# Changing a two-helix minibinder against a bacterial DUF2203 protein

The target is a bacterial protein of the DUF2203 family, possibly a single domain of it.

Target sequence: MNPGATGEATLARQRFHKLFSAEEANQLLPRLQILIRELQVQANALRERIRELARADERLRGLDLPEVLERYPELAPLAARMSELAAEIESTGGLLKDIDLGLVDFPFEIGETGDGEVEIGFLCWQYGEPNIVAWHPLGDGFAGRRPLPGASKVYLN

Starting binder, 64 residues: SIIEIIAAAAFLLFLYMSQKVHYEYQKKVENDDDEDEVFEEYINKLLQLVVEAVQIYRELLKQQ

Predicted structure:
């Protein structure tokens, strides 16, 4: 009797909310491009406001994040907008890994092990790439990305 | 309620992470590192922490 992958796939899915195919993840990229771009705009705005305030008030350099937001409530709308964008990005099931590099990972099934367990990795996308062409295993990051079989970048070589 | 307990746990983890980021920053300043470069790095970590607060809450919800 072959061990059923159904029960083991269910256990692997408990670790992640959703597993993606490359096709499913690619369908999200137009929306994610917009969200990441806006997140980066808001992040840059917050950085510039903090730099301005620190030039006018040296005490800011000694504050932790709750203290900064308490003393300068004008920063709260910018932080809140960043949080909203991050939540919207992650509501797709993608995992935001880096704001400035624009890195988003998507959990996906690599295949089965020899004992019938589902192997999980991450489809790996960077803001600006037109489609997903790479993945990395659990425990590796962007630097460990590997080509996705049958995929190639279009127009950006 | 269970939702309120999860939210409180997420907030406490966020506070812990904020204190850790701040402590590491203060140690760099005390060690004669370039104060402006260290402060820029700190700003970037604060921004990442804002995003990570969302991730902490969502991760804790998944454990239900």
């Amino acid at each position: 009797m072959n061990p059923g992958a159904t029960g083991e796939a269910t256990l692997a899915r408990q670790r992640f909310h959703k597993l993606f195919s490359a096709e499913e993840a690619n369908q999200l990229l137009p929306r994610l491009q917009i969200l990441i771009r806006e997140l980066q705009v808001q992040a840059n705005a917050l950085r510039e406001r903090i730099r301005e305030l620190a030039r006018a008030d040296e005490r800011l350099r000694g504050l932790d994040l709750p203290e900064v937001l308490e003393r300068y409530p004008e920063l709260a709308p910018l932080a809140a907008r960043m949080s909203e964008l991050a939540a919207e990005i992650e509501s797709t099931g993608g995992l935001l890994k880096d704001i400035d590099l624009g890195l988003v990972d998507f959990p996906f099934e690599i295949g089965e092990t020899g004992d019938g367990e589902v192997e999980i990795g991450f489809l790996c996308w960077q803001y600006g790439e037109p489609n997903i062409v790479a993945w990395h295993p659990l425990g590796d990051g962007f630097a460990g990305r590997r080509p996705l079989p049958g995929a190639s970048k279009v127009y950006l070589n | 309620s269970i939702i309120e307990i999860i939210a409180a746990a997420a907030f406490l983890l966020f506070l812990y992470m904020s204190q850790k980021v701040h402590y590491e920053y203060q140690k760099k300043v005390e060690n004669d590192d370039d104060e402006d470069e260290v402060f820029e790095e700190y700003i970037n970590k604060l921004l990442q922490l804002v995003v990570e607060a969302v991730q902490i809450y969502r991760e804790l919800l998944k454990q239900q």

The site is mostly helical, with adjoining loops and a short strand. Its nonpolar residues, including target Ile50, Leu65, Met82 and Leu96, are bordered by charged ones such as Arg51, Arg61 and Glu90. All structures and binding outcomes here are computational predictions, not measured results.

Each variant is compared with the parent sequence, the best design up to that point. Changed residues always belong to the binder.

## Tyr25 to Phe, Leu46 to Gln, Gln55 to Met

The modelled interaction gets weaker, so the starting design remains the parent sequence. On the first helix, Phe25 still touches target Arg61 but lacks the hydroxyl that bonded to its backbone. On the second, Gln46 sets a polar amide against nonpolar target Leu65. Met55 gives up hydrogen bonds to target Glu90 and the Leu96 backbone, resting against Leu95 and Leu96 instead. Any of these mismatches could contribute.

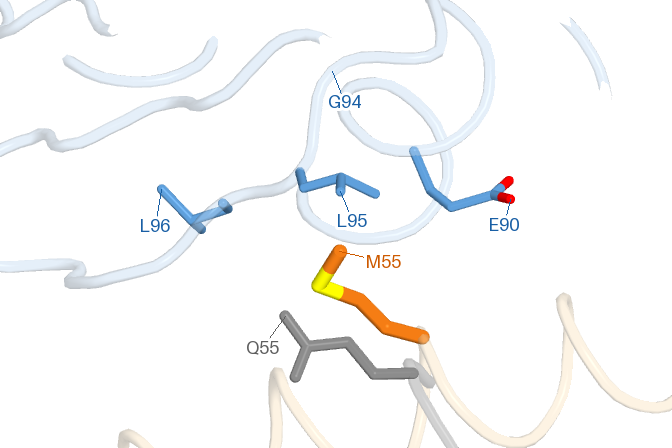
Gln55 to Met near target Glu90, Leu95 and Leu96, with the old side chain gray, the new one orange and target residues blue. Here and below, any dashes link polar atoms that lie close in one sampled model; the text counts only contacts that most of the models share.

## Gln19 to Arg, Tyr23 to Lys

These first-helix changes make the modelled interaction stronger, and the variant becomes the parent sequence. Neither old residue had a steady target contact. Lys23 has none either, while Arg19 just grazes target Asp64. Positive charge near that acid may help, but the contacts explain little of the gain.

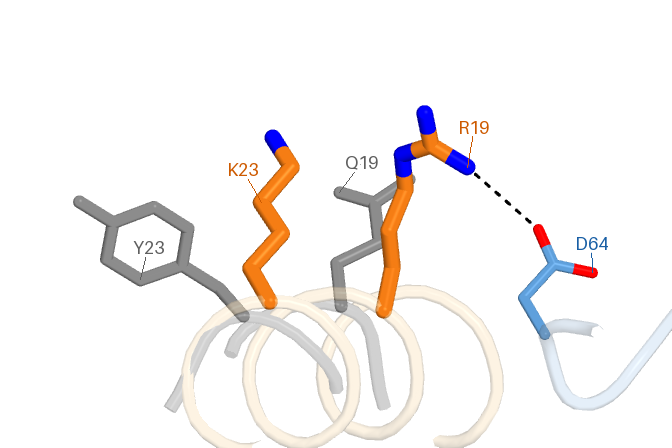
Gln19 to Arg and Tyr23 to Lys, shown with target Asp64.

## Arg19 to Tyr, Gln55 to Glu, Arg58 to Leu

The modelled interaction holds about level, and the parent sequence stays. Tyr19 loses the faint contact with target Asp64. Glu55 replaces hydrogen bonds with a negative charge beside target Glu90, and Leu58, a turn further along, keeps contact with Glu90 but not Ser91. These apparent drawbacks are either minor or somehow offset.

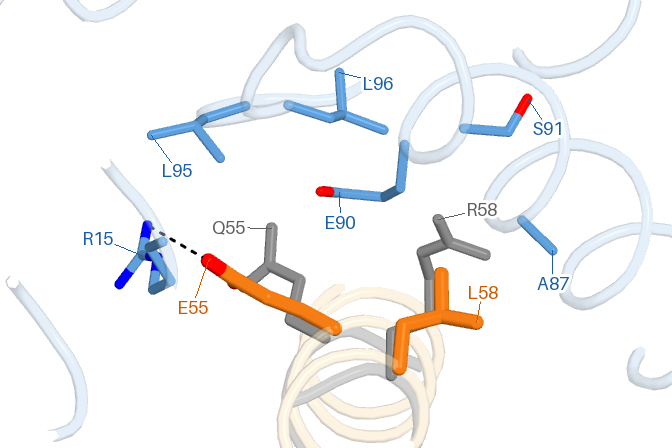
Gln55 to Glu and Arg58 to Leu near target Glu90, Ser91 and Leu96.

## His22 to Gln, Tyr25 to Arg

With this pair, the modelled interaction gets much weaker, and both changes are dropped. Gln22 keeps histidine's contacts with target Leu63 and Asp64 and adds a hydrogen bond to the Gly62 backbone. Arg25 preserves the bond to the backbone of target Arg61, but puts one positive side chain against another. Repulsion, or the loss of both rings, may outweigh the added bond.

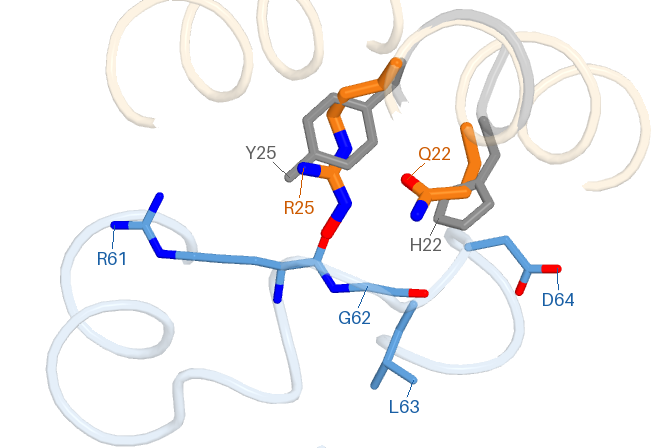
His22 to Gln and Tyr25 to Arg beside target Arg61, Gly62, Leu63 and Asp64.

## Gln48 to Arg, Val51 to Trp

The modelled interaction weakens sharply, leaving the parent sequence in place. Arg48 forms a salt bridge with target Asp98, which glutamine only brushed. Trp51 extends valine's contacts with target Leu96 and Ile99 to Ala86 and Lys97. Elsewhere, binder Ser18 loses target Leu65 and binder Phe39 loses target Ile50. A bulky ring in the middle of the second helix may keep the binder from seating well.

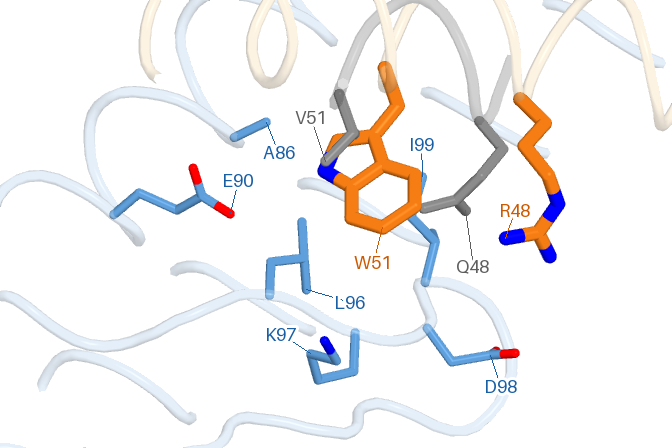
Val51 to Trp and Gln48 to Arg near target Ala86, Leu96, Asp98 and Ile99.

## Phe14 to Tyr, Phe39 to Ile, Lys62 to Pro

This variant is set aside, as its modelled interaction is far weaker. Tyr14 touches target Leu65 just as phenylalanine did. Phe39 spanned target Ile50, Ala54, Leu60 and Arg61, whereas the shorter Ile39 reaches only Arg61, probably leaving a nonpolar patch poorly covered. Pro62 loses contact with target His17 and may also distort the end of the second helix.

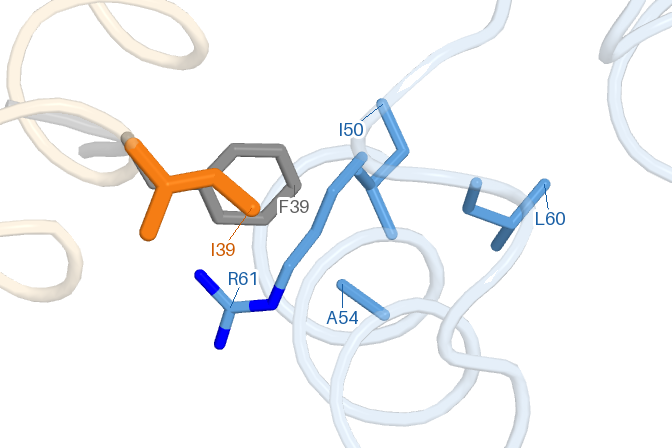
Phe39 to Ile beside target Ile50, Ala54, Leu60 and Arg61.

## Ile43 to Pro, Arg58 to Lys

Here the modelled interaction gets much weaker, and the parent sequence is retained. Ile43 lay against target Ile50, and Arg58 against target Glu90 and Ser91, but the variant cannot be placed reliably enough to read new contacts. Proline is the likelier cause, since it cannot donate the backbone hydrogen bond that a helix needs. Lysine at least conserves the charge.

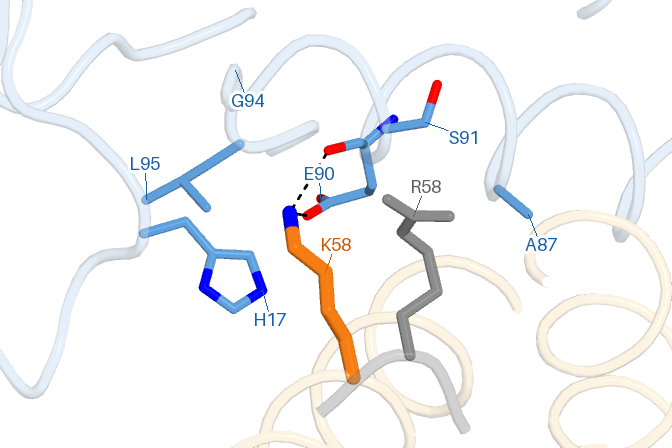
Arg58 to Lys, shown with target Glu90 and Ser91.

## Glu35 to Asp, Val51 to Ala, Lys62 to Arg

The result is a weaker modelled interaction, and nothing is carried forward. Glu35, early in the second helix, made a backbone hydrogen bond with target Arg61, which Asp35 scarcely reaches. Ala51 keeps target Leu96 but loses Ile99. Arg62 stays against target His17 and adds a bond to the backbone of target Arg15. The losses may outweigh that addition, though no single change can be blamed.

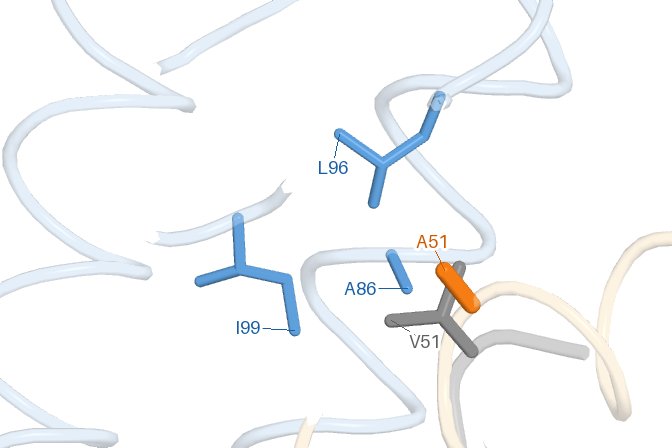
Val51 to Ala near target Ala86, Leu96 and Ile99.

## Val51 to Ala, Arg58 to Ser

Shrinking these side chains makes the modelled interaction stronger, giving a new parent sequence. This time Ala51 touches both target Leu96 and Ile99. Ser58 only skims target Glu90, where arginine lay against Glu90 and Ser91, and binder Gln55 loses its hydrogen bonds. On the first helix, however, binder Ile3 gains target Ala87, and binder Ala7 gains target Ser83 and Glu84.

Less bulk on one helix may let the other settle closer. Ala51 has now appeared with opposite outcomes, so the credit belongs to the pair.

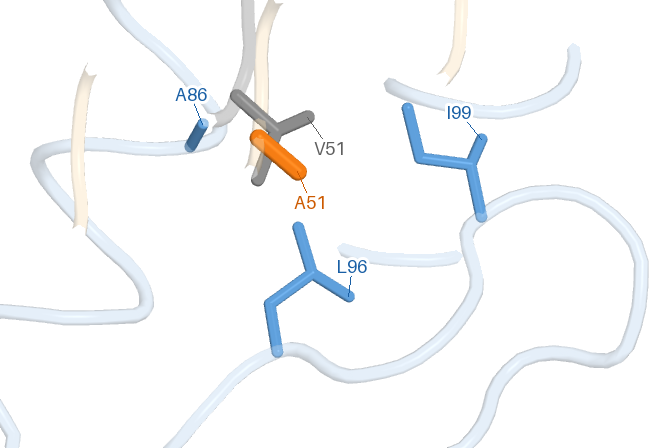
Val51 to Ala, shown with target Ala86, Leu96 and Ile99.

## Ile3 to Val, His22 to Phe, Ser58 to Lys

The modelled interaction is essentially unchanged, so the parent sequence stands. Val3 keeps target Ala87 and Glu88 but no longer reaches Ser91. Phe22 adds target Gly62 to histidine's contacts, and Lys58 forms a salt bridge with target Glu90. That exposed ion pair may be worth little in water. Its tolerance here also points to proline as the earlier problem.

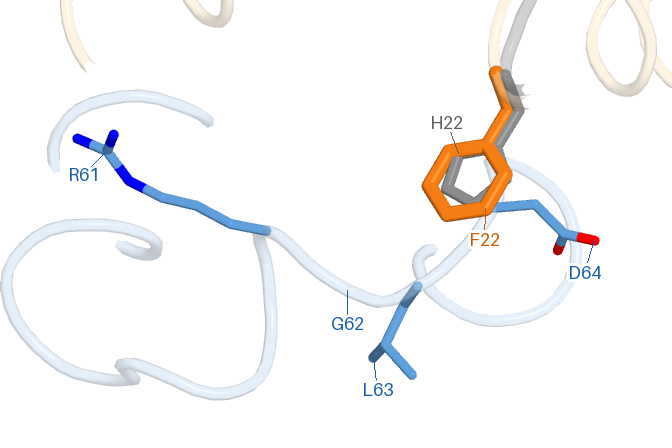
His22 to Phe beside target Gly62, Leu63 and Asp64.

## Ile3 to Leu, Phe11 to Trp, Gln48 to Glu

Together these leave the modelled interaction much weaker, and none is kept. Leu3 has only a loose hold on target Ala87, Glu88 and Ser91, which isoleucine covered. Trp11 keeps target Ala79 and Ala80 but trades Ser83 for Leu69 and Ala76. In the parent sequence, Gln48 hydrogen-bonds to target Asp98 and Asp100. Glu48 instead faces them with a like charge, a plausible source of repulsion.

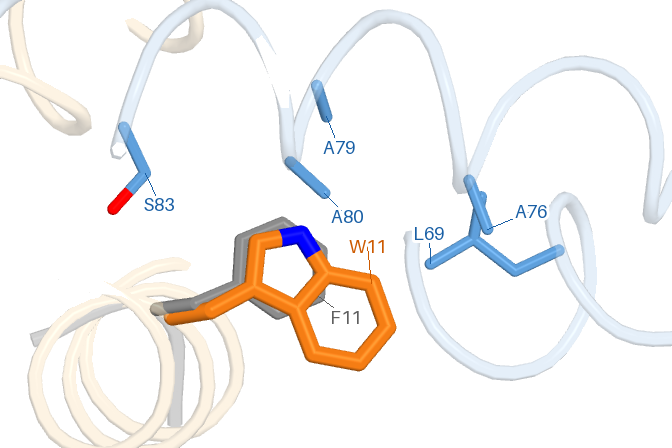
Phe11 to Trp near target Leu69, Ala76, Ala79, Ala80 and Ser83.

## Ser18 to Tyr, Ala51 to Ser, Glu59 to Tyr

A large weakening of the modelled interaction follows, and the parent sequence stays. Tyr18 remains against target Leu65 and adds a bond to its backbone. Polar Ser51 makes only glancing contact with target Leu96 and Ile99, and Tyr59 loses glutamate's salt bridge to target Arg15. Binder Ile3 and Ala7 also shed contacts, suggesting that the large ring at 18 may lever the first helix away.

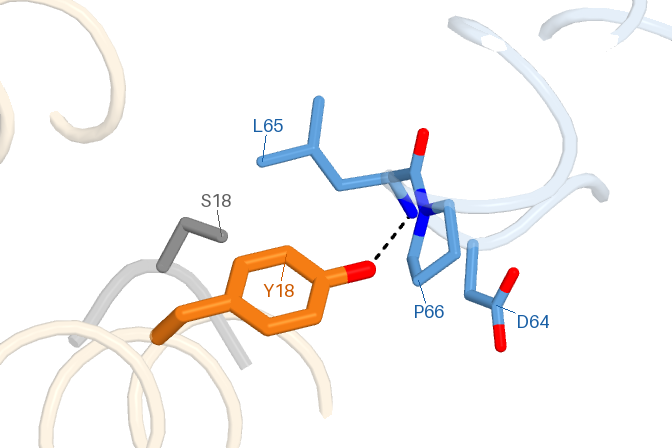
Ser18 to Tyr beside target Asp64, Leu65 and Pro66.

## Ala7 to Glu, Ile43 to Val

The modelled interaction gets weaker, and the variant is discarded. Ala7 sat against target Ser83 and Glu84, with a backbone hydrogen bond to Ser83. Glu7 has no lasting contact, perhaps because it is too long and shares the charge of Glu84. Binder Phe11 also loses target Ala79 and Ala80. Val43 still meets target Ile50, though with less nonpolar surface than isoleucine offers.

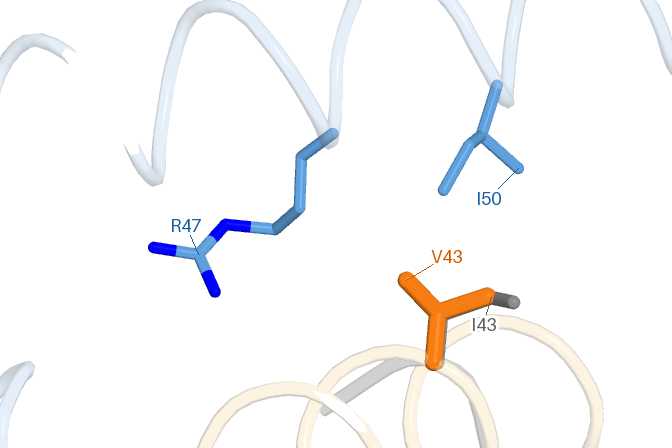
Ile43 to Val near target Arg47 and Ile50.

## Arg19 to Thr, Asp36 to Tyr, Glu40 to Ser

This set makes the modelled interaction far weaker and is not adopted. In the parent sequence, Arg19 forms a salt bridge with target Asp64, Asp36 with target Arg61, and Glu40 with target Arg51. None of the replacements holds a steady contact, and the binder shifts position. An earlier variant lost Arg19 with little net effect, so the acids probably matter more.

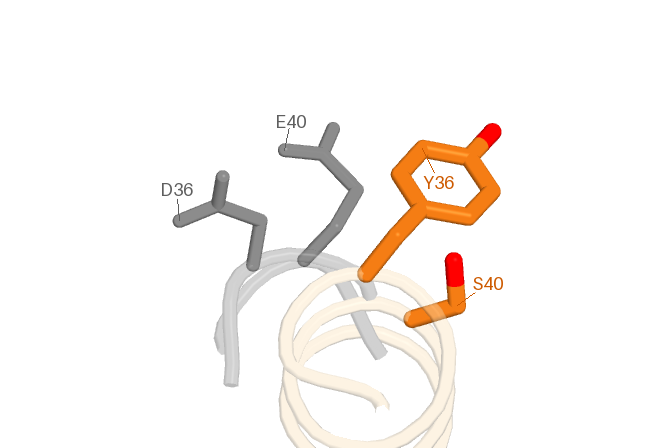
Asp36 to Tyr and Glu40 to Ser, with the old binder laid onto the new pose and no target residue close enough to draw.

## Ser58 to Ala, Glu59 to Asp

Little changes in the modelled interaction, and the parent sequence remains. Ala58 rests against target Glu90, which serine hardly touched. The shorter Asp59 loses the salt bridge to target Arg15 and lies near the like charge of Glu90. Binder Lys62 now pairs with Glu90, which may compensate.

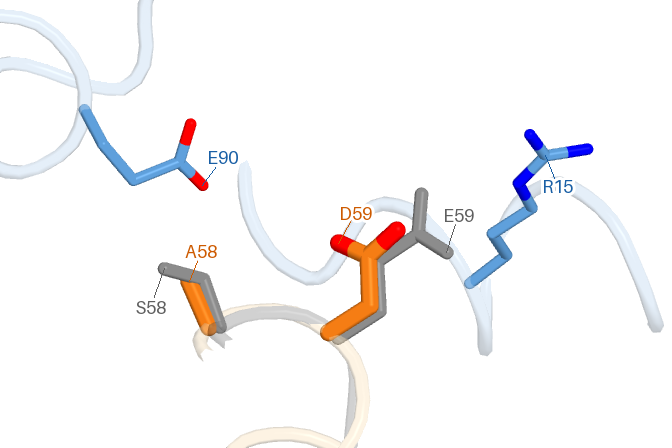
Glu59 to Asp and Ser58 to Ala near target Arg15 and Glu90.

## His22 to Phe, Phe39 to Trp

The modelled interaction gets neither stronger nor weaker to any clear degree, so neither change is taken up. Phe22 again adds contact with target Gly62. Trp39 covers target Ile50, Ala54, Leu60 and Arg61, just as phenylalanine does. This patch seems to accept either aromatic side chain, with no evident reward for extra size.

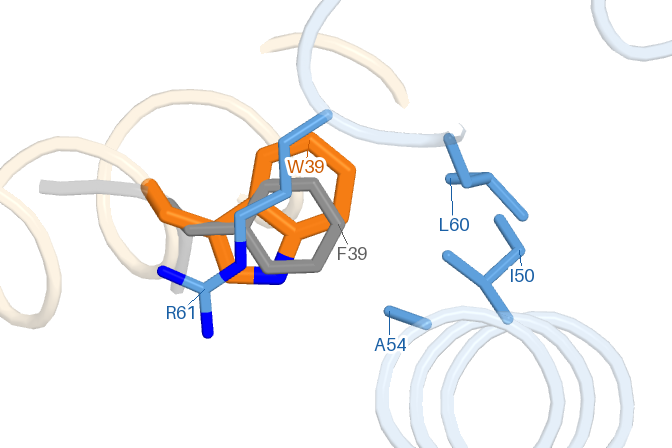
Phe39 to Trp beside target Ile50, Ala54, Leu60 and Arg61.

## Ala10 to Gly, Phe14 to Trp, Lys62 to Arg

The modelled interaction gets stronger, and this variant becomes the parent sequence. Gly10, like alanine, only grazes target Ser83. Phe14 reached just target Leu65, whereas Trp14 extends to Ala79 and Met82, plausibly filling nonpolar space. Arg62 firms up lysine's slight contact with target His17 and forms a salt bridge with target Glu90. Binder Ile6 and Phe11 gain contacts too. Trp14 is an appealing explanation, but no variant isolates it.

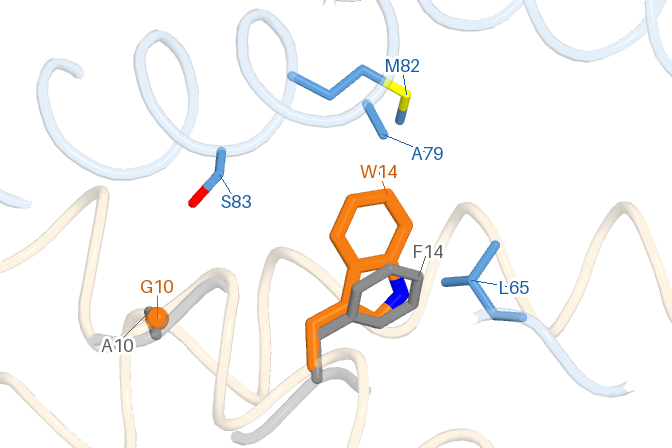
Phe14 to Trp and Ala10 to Gly near target Leu65, Ala79, Met82 and Ser83.

## The resulting design

That last variant is the best overall, with a confidently predicted interface and a modelled interaction far stronger than at the start. It carries Gly10, Trp14, Arg19, Lys23, Ala51, Ser58 and Arg62.

Final sequence: SIIEIIAAAGFLLWLYMSRKVHKEYQKKVENDDDEDEVFEEYINKLLQLVAEAVQIYSELLRQQ

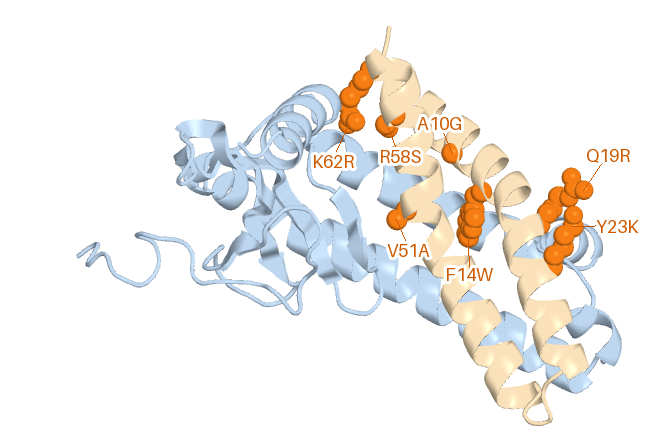
The final complex, with the target pale blue, the binder pale orange and side chains that differ from the start as orange spheres.

## What this target wants from a binder

Because changes came in groups, these preferences are inferences. The predictions favor a nonpolar core with size matched to position. Binder Phe11 and Trp14 cover the surface around target Leu65, Ala79 and Met82, and an aromatic at 39 spans target Ala54, Leu60 and Arg61. Binder Ile43, Leu46 and Leu47 complete the core. Small residues appear to suit binder positions 7 and 18, as does Ala51 combined with a small residue at 58.

Around the edge, the predictions favor complementary polar groups: binder Asp36 and Glu40 facing target Arg61 and Arg51, neutral Gln48 beside target Asp98 and Asp100, and Tyr25 bonding to the backbone of target Arg61. Binder positions 22 and 58 tolerate some variety.

The predictions argue against proline in the second helix, bulk at 7, 18 or 51, a shortened side chain at 39, acids at 7 or 48, and removing the acids at 36 and 40. An added hydrogen bond or salt bridge does not by itself ensure stronger predicted binding, which seems to depend on how well both helices sit together on the target.